The binder covers a patch of the DUF433 domain-containing protein from Natrialbaceae where helices meet loops. The surface mixes arginines and lysines with hydrophobic side chains and exposed backbone, and the design facing it is a 74-residue helical minibinder.

Target sequence: MSTDTITLTRDADEWIAIDEATGVEARGETRTQALERLDDTVSRDDEARVVKTPETLGGKPRLEGTRIGVFTIGESIREGGQTVEEILNGYPDLSRRQVRVALEYYDDHPEAMDVIRMQRKATKYRLRSQSRAPSTEESETGA

Starting binder: MSKEELLEEVDKVEEYFGEEAKELVEEIKDLIYSGMNYDFIIDYLLDVIEMEEYDEKYKDIARYIIDLVMEAMQ

Predicted starting complex, target first:
């Protein structure tokens, strides 16, 4: 959201990076340092919220502005053994702060996560027993 | 099914379902290419299916890809 236009300006002995969408600024001795600091600031202050929408995802928590659920991130890391870096590499539109916020929610709501885990386990078990070569007509009846 | 074979099968999804599948296909290929846990990919696709805003065709695309990933896990 906040990275459509970034302006770099030299001011004396330093670089100023400006995220035009948010107006946030950061400074560094090099272009790279200024951009890194800007990214850290923008990611921390924007876009990292968990939302629950009645009737969407069955009310399951997700990261605002994304279609990825808190359970998906948390289970992959806490039970699936993936690192934060692996998640960020696989899904580059997520920020480090978004992953951290999802993990905090996951850790803070273990009973809700247990319900989702049981539901996903049952769904995956059913799909595993039905797995076959793809067919358009089967999707109407097997779902 | 190997990783390369899965990527080929996922790439064909756009041929089967048309341009509407392009965004999802590209996302899933990126996840597979980067070595993501296939269970995470399936959970993500289930998240997509559960979004109220997507129509039945888009959800069918996601289900089709789930089936491919499930076969690759064998």
């Amino acid at each position: 959201m906040s990275t459509d236009t970034i302006t770099l300006t030299r001011d004396a002995d330093e670089w100023i990076a400006i995220d035009e969408a948010t107006g946030v600024e950061a400074r560094g001795e090099t272009r790279t340092q200024a951009l890194e600091r800007l990214d850290d600031t923008v990611s921390r202050d924007d876009e990292a919220r968990v939302v629950k929408t009645p009737e969407t995802l069955g009310g399951k928590p997700r990261l605002e502005g994304t279609r990825i659920g808190v359970f998906t991130i948390g289970e992959s890391i806490r039970e699936g053994g993936q690192t934060v870096e692996e998640i960020l590499n696989g899904y580059p539109d997520l920020s480090r702060r978004q992953v951290r916020v999802a993990l905090e929610y996951y850790d803070d709501h273990p009973e809700a996560m247990d319900v989702i885990r049981m539901q996903r386990k049952a769904t995956k078990y059913r799909l595993r027993s039905q797995s076959r070569a793809p067919s358009t007509e089967e999707s109407e009846t097997g779902a | 099914m190997s990783k390369e074979e899965l990527l080929e099968e996922v790439d064909k999804v756009e041929e089967y379902f048309g341009e509407e599948a392009k965004e999802l296909v590209e996302e899933i290929k990126d996840l597979i290419y980067s070595g993501m846990n296939y269970d995470f990919i399936i959970d993500y696709l289930l998240d997509v299916i559960e979004m109220e805003e997507y129509d039945e065709k888009y959800k069918d695309i996601a289900r089709y890809i789930i089936d491919l990933v499930m076969e690759a896990m064998q």

All structures and binding effects here come from computation rather than experiment. Each candidate makes one or two substitutions in the incumbent, the best binder so far, and is compared with it. Substitutions carry forward only when a candidate becomes the incumbent.

## Candidate 1: N37L and D67N

Q: The binder's loop residue N37 packs on target Q82 and hydrogen-bonds to it through the backbone, while D67 in helix 4 bonds to target S131 and R132. What do N37L and D67N do?

A: The pair is expected to reduce affinity. L37 keeps the Q82 contacts and adds target G80, but N67 loses its hydrogen bonds, and two salt bridges disappear elsewhere. Either substitution could be responsible.

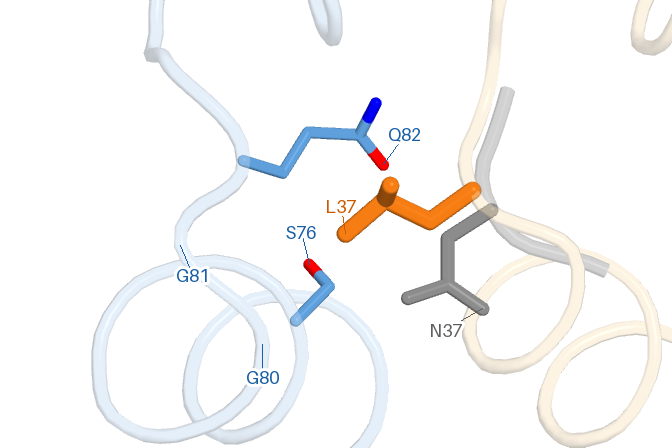
N37L near target G80 and Q82, with the old side chain gray, the new one orange and target residues blue. Dashes in these pictures mark polar contacts in a single prediction; the text counts only contacts that most of the models share.

## Candidate 2: D30N

Q: D30, in binder helix 2, has no lasting contact with the target. Does D30N matter?

A: It gives a better predicted binder, which becomes the incumbent. N30 hydrogen-bonds to the backbone of target N89 and G90. The likely reason is that an amide can donate hydrogen bonds to backbone carbonyls, which a charged aspartate cannot.

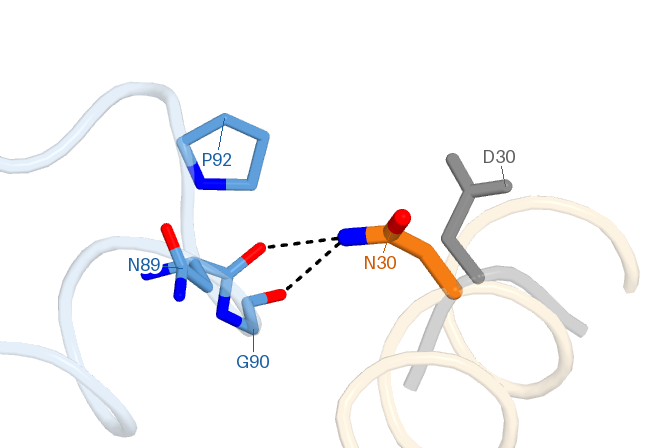
D30N beside target N89, G90 and P92.

## Candidate 3: Y44K and D47S

Q: In binder helix 3, Y44 bonds to target R67 and packs against I68 and Y91. D47 bonds to target T72 and the G69 backbone and forms a salt bridge with R120. How do Y44K and D47S fare?

A: This is a much poorer predicted binder. Both new residues only graze the target, and the binder shifts position. Losing an aromatic ring and a polar network together probably unseats the helix.

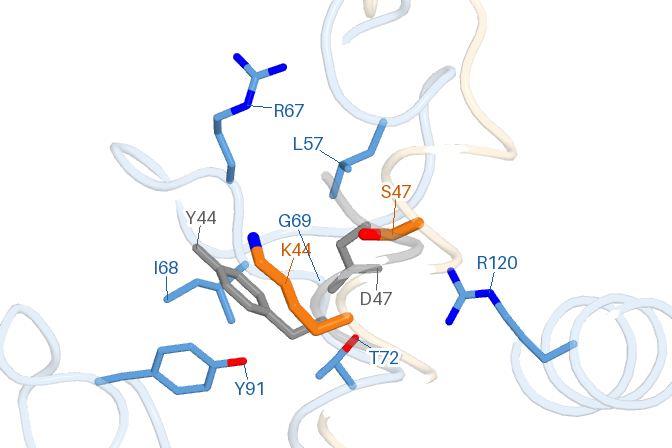
Y44K and D47S with target R67, G69, T72, Y91 and R120.

## Candidate 4: E50D

Q: E50, in binder helix 3, contacts target L57 and forms salt bridges with K60 and R120. What happens when E50D shortens it by one carbon?

A: Affinity is expected to fall sharply. D50 holds on to K60 but loses R120, and the binder's Y44 lets go of target R67. The same charge apparently needs glutamate's reach to serve both partners.

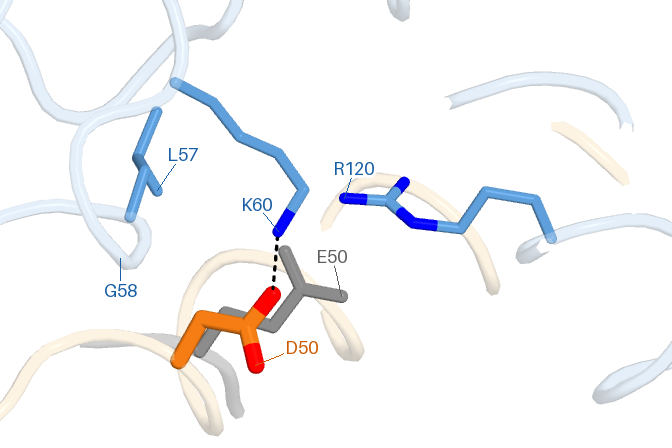
E50D with target L57, K60 and R120.

## Candidate 5: N37Q and M51F

Q: The binder's N37 has a backbone hydrogen bond to target Q82, and M51 in helix 3 rests against target T56, L57 and R67. What comes of N37Q with M51F?

A: Together they are expected to enhance affinity, and both enter the incumbent. Q37 keeps the Q82 bond while packing on target G80 and bonding to its backbone. F51 adds target R62 to the methionine's contacts. Longer reach and a broader side chain may both help, but this candidate cannot separate them.

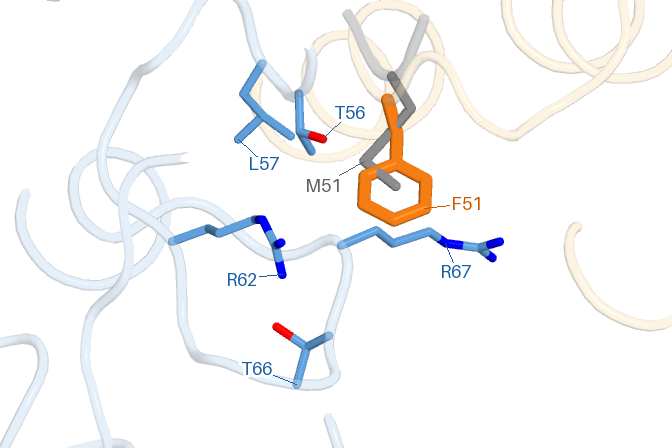
M51F among target T56, L57, R62 and R67.

## Candidate 6: D43A

Q: D43, in binder helix 3, packs on target T72 and forms salt bridges with R120 and K124. What is the effect of D43A?

A: The result is a far poorer predicted binder. Alanine retains the T72 contact and a backbone hydrogen bond to R120, but neither salt bridge. That points to the carboxylate as the valuable part.

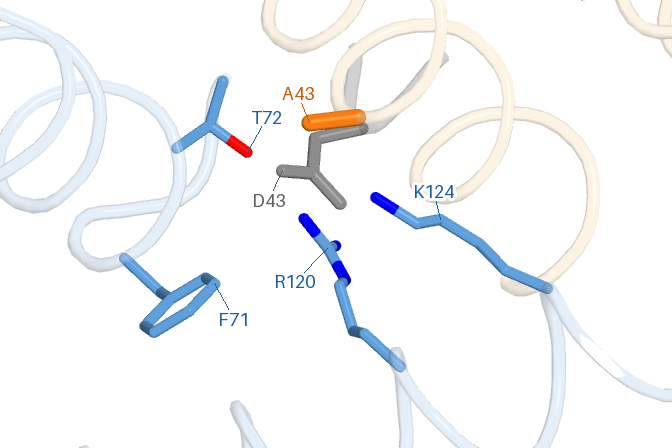
D43A with target T72, R120 and K124.

## Candidate 7: G35Y and D47S

Q: The binder's loop residue G35 only brushes target Q82, while D47 engages target L57, G69, T72 and R120. What does G35Y do alongside D47S?

A: The combination is expected to reduce affinity greatly. Y35 gains a backbone hydrogen bond to Q82. S47 loses G69 and T72 and keeps only a hydrogen bond to R120 in place of the salt bridge. That loss is a plausible cause, though replacing a loop glycine may also cost something.

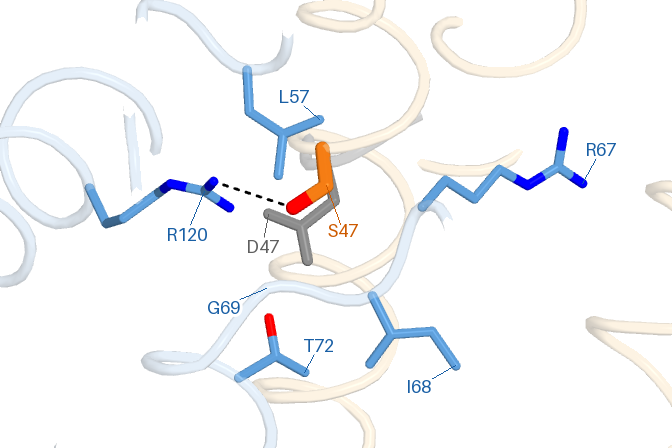
D47S with target L57, G69, T72 and R120.

## Candidate 8: D47N and F51K

Q: The binder's D47 ties together target G69, T72 and R120, and F51 lies against target T56, L57, R62 and R67. How does the design respond to D47N and F51K?

A: It becomes a much poorer predicted binder, with no reliable bound arrangement from which to read contacts. Removing an acid and adding a lysine plausibly suits this arginine-rich surface badly.

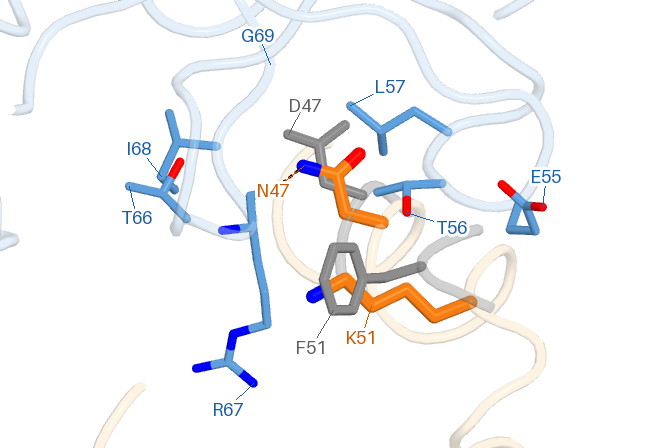
D47N and F51K near target T56, L57, R67 and G69.

## Candidate 9: Y64M

Q: Y64, in binder helix 4, makes no consistent target contact. What does Y64M change?

A: Predicted affinity is essentially unchanged, and the incumbent stays. M64 does not engage the target either, which probably explains the indifference.

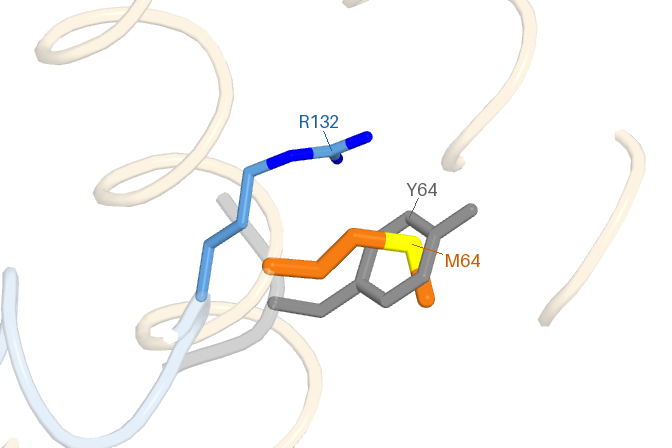
Y64M with target R132.

## Candidate 10: D67Q

Q: In the incumbent, the binder's D67 makes only glancing contact with target S131. What follows from D67Q?

A: This candidate is a poorer predicted binder. Q67 bonds to the backbone of target L127 and Q130 and packs on R132, but the binder's N30 loses its bonds to target N89 and G90. Gains at one edge may come at the other's expense, and giving up an acid near R132 could also hurt.

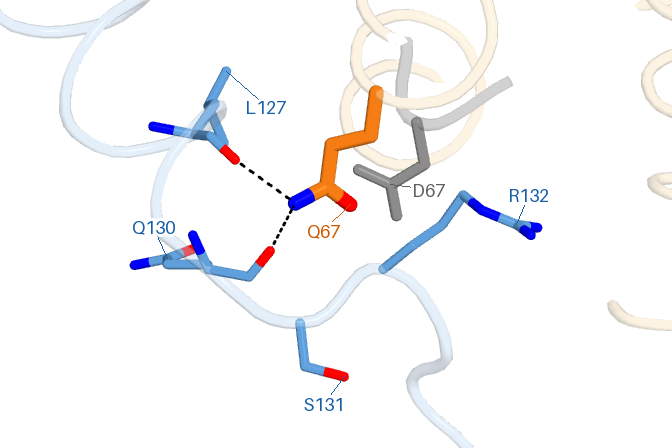
D67Q with target L127, Q130, S131 and R132.

## Candidate 11: D39W

Q: D39, in binder helix 3, packs on target K124 and forms a salt bridge with it. How does D39W compare?

A: It is expected to reduce affinity substantially. The tryptophan packs on target K124 and Y125, but the salt bridge is gone, as are the hydrogen bonds from the binder's N30. Extra hydrophobic surface seems a poor trade for those polar contacts.

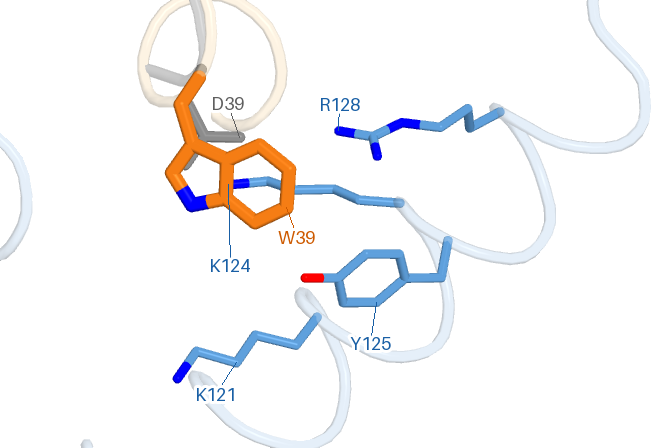
D39W with target K124 and Y125.

## Candidate 12: M36I

Q: The binder's loop residue M36 sits against target Q82 and I87. What does M36I bring?

A: It yields a better predicted binder and the next incumbent. I36 packs on target E86 and I87, while the binder's S34 and G35 gain hydrogen bonds to target G90 and Q82, respectively. The stiffer, branched side chain may settle the loop against the surface.

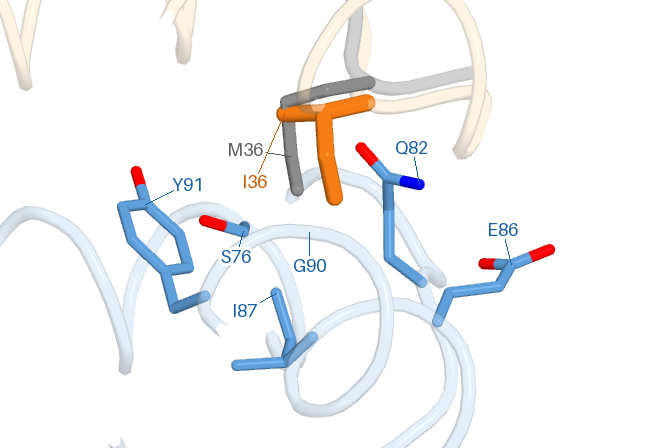
M36I with target Q82, E86, I87 and G90.

## Candidate 13: I42Q

Q: I42, in binder helix 3, leans on target K124. What happens with I42Q?

A: Expected affinity drops. Q42 hardly meets K124, and the binder's M70 loses contact with it too. A lysine has a long hydrocarbon stem, which isoleucine probably covers better than a polar amide does.

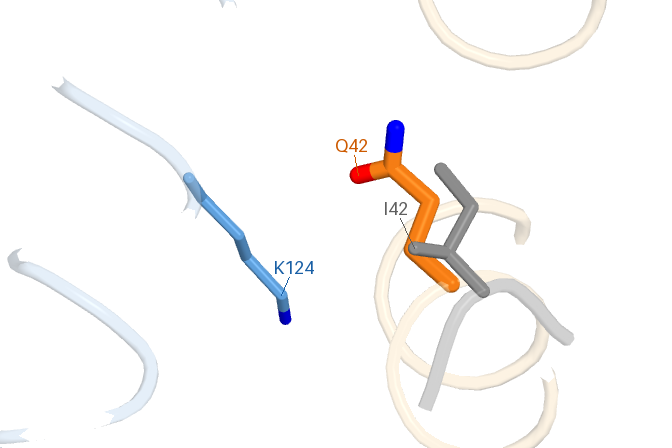
I42Q beside target K124.

## Candidate 14: D47S

Q: The binder's D47 still bonds to target G69, T72 and R120. What does D47S do by itself?

A: Alone, it makes a far poorer predicted binder. S47 touches target L57 and hydrogen-bonds to R120, but G69, T72 and the salt bridge are lost. The binder's D43 also loses its bridge to R120. Serine appears unable to replace the carboxylate, which could be enough to explain candidates 3 and 7.

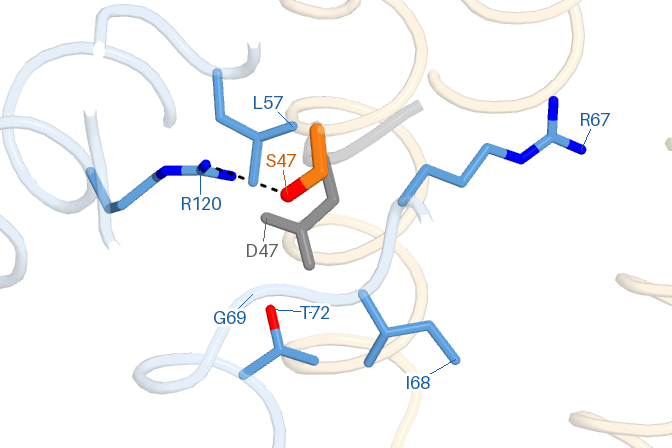
D47S with target G69, T72 and R120.

## Candidate 15: Q37N

Q: The binder's Q37 packs on and hydrogen-bonds to target G80 and Q82. What if Q37N restores the starting residue?

A: The reversal is expected to reduce affinity. N37 keeps only the backbone bond to Q82, suggesting that glutamine's extra length lets it reach G80. Q37 thus appears useful in its own right, while F51's separate contribution remains unknown.

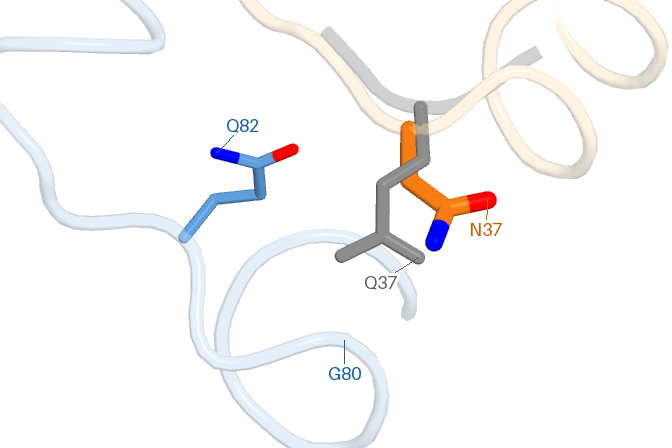
Q37N with target G80 and Q82.

## Candidate 16: I36Q

Q: The binder's I36 nestles against target E86 and I87. How does I36Q fare?

A: It is a poorer predicted binder. Q36 hydrogen-bonds to target Q82 and the E86 backbone, but the packing disappears, along with bonds from the binder's S34 and G35. Compact hydrophobic contact seems to position this loop better.

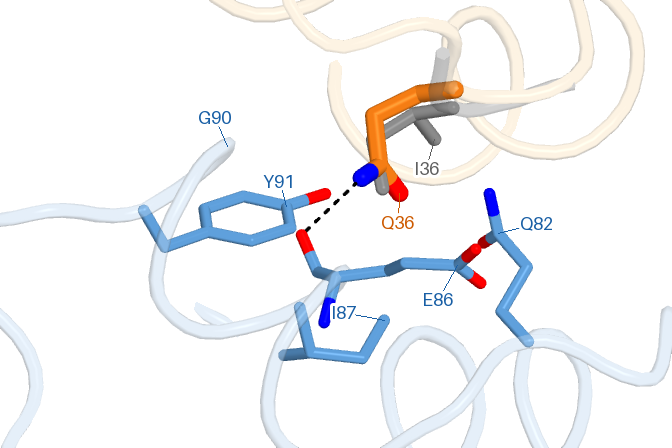
I36Q with target Q82, E86 and I87.

## Candidate 17: S34D and I49L

Q: S34, in binder helix 2, bonds to the backbone of target N89 and G90, while I49 in helix 3 has no regular target partner. What do S34D and I49L do?

A: They are expected to reduce affinity markedly. D34 still touches N89 but loses both hydrogen bonds, probably because it cannot donate to carbonyls. L49 stays out of the interface, though an effect on the binder's own packing cannot be excluded.

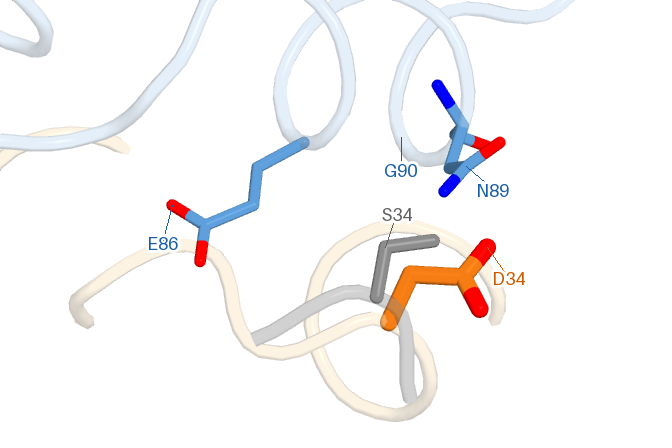
S34D near target E86, N89 and G90.

## Candidate 18: I36P and E50P

Q: The binder's I36 packs on target E86 and I87, and E50 bridges target K60 and R120. What results from I36P with E50P?

A: The outcome is a much poorer predicted binder that cannot be placed on the target with confidence. Proline at 50 removes the charge and may distort helix 3, while proline at 36 restricts the loop. Their shares of the effect are unknown.

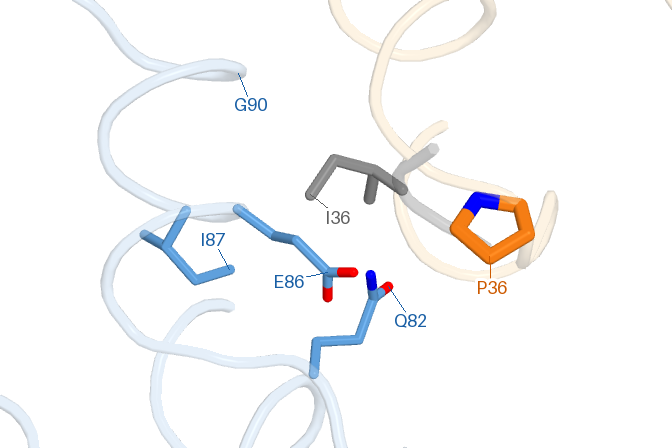
I36P, overlaid on the incumbent's pose, with target Q82, E86, I87 and G90.

## What the target wants

The best design overall is candidate 12, carrying D30N, M36I, N37Q and M51F. It is a far better predicted binder than the starting design, with a confidently modelled interface.

Final binder: MSKEELLEEVDKVEEYFGEEAKELVEEIKNLIYSGIQYDFIIDYLLDVIEFEEYDEKYKDIARYIIDLVMEAMQ

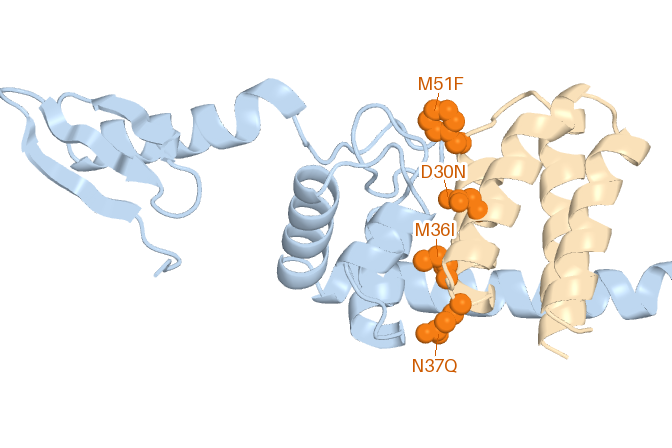
The final complex, with the target pale blue, the binder pale orange and the side chains changed from the start as orange spheres.

The predictions favor an acidic face on binder helix 3: D39, D43, D47 and a full-length glutamate at 50, meeting target K60, R120 and K124. Hydrophobic side chains accompany these charges, with the binder's I42 on target K124, and Y44 and F51 around target R67, although neither aromatic was tested alone.

Along helix 2 and the following loop, they favor neutral hydrogen-bond donors at binder positions 30, 34 and 37, facing the backbone of target N89, G90 and G80. Position 36 does best with a branched hydrophobic residue against target I87, whereas position 64 tolerates methionine.

The predictions argue against removing or shortening the helix 3 acids, pointing carboxylates at backbone carbonyls, or putting glutamine at binder positions 36, 42 or 67. Candidates that introduce lysines or prolines at the interface also fare poorly, though always with two substitutions at once. A new contact seems worthwhile only when the rest of the interface can accommodate it.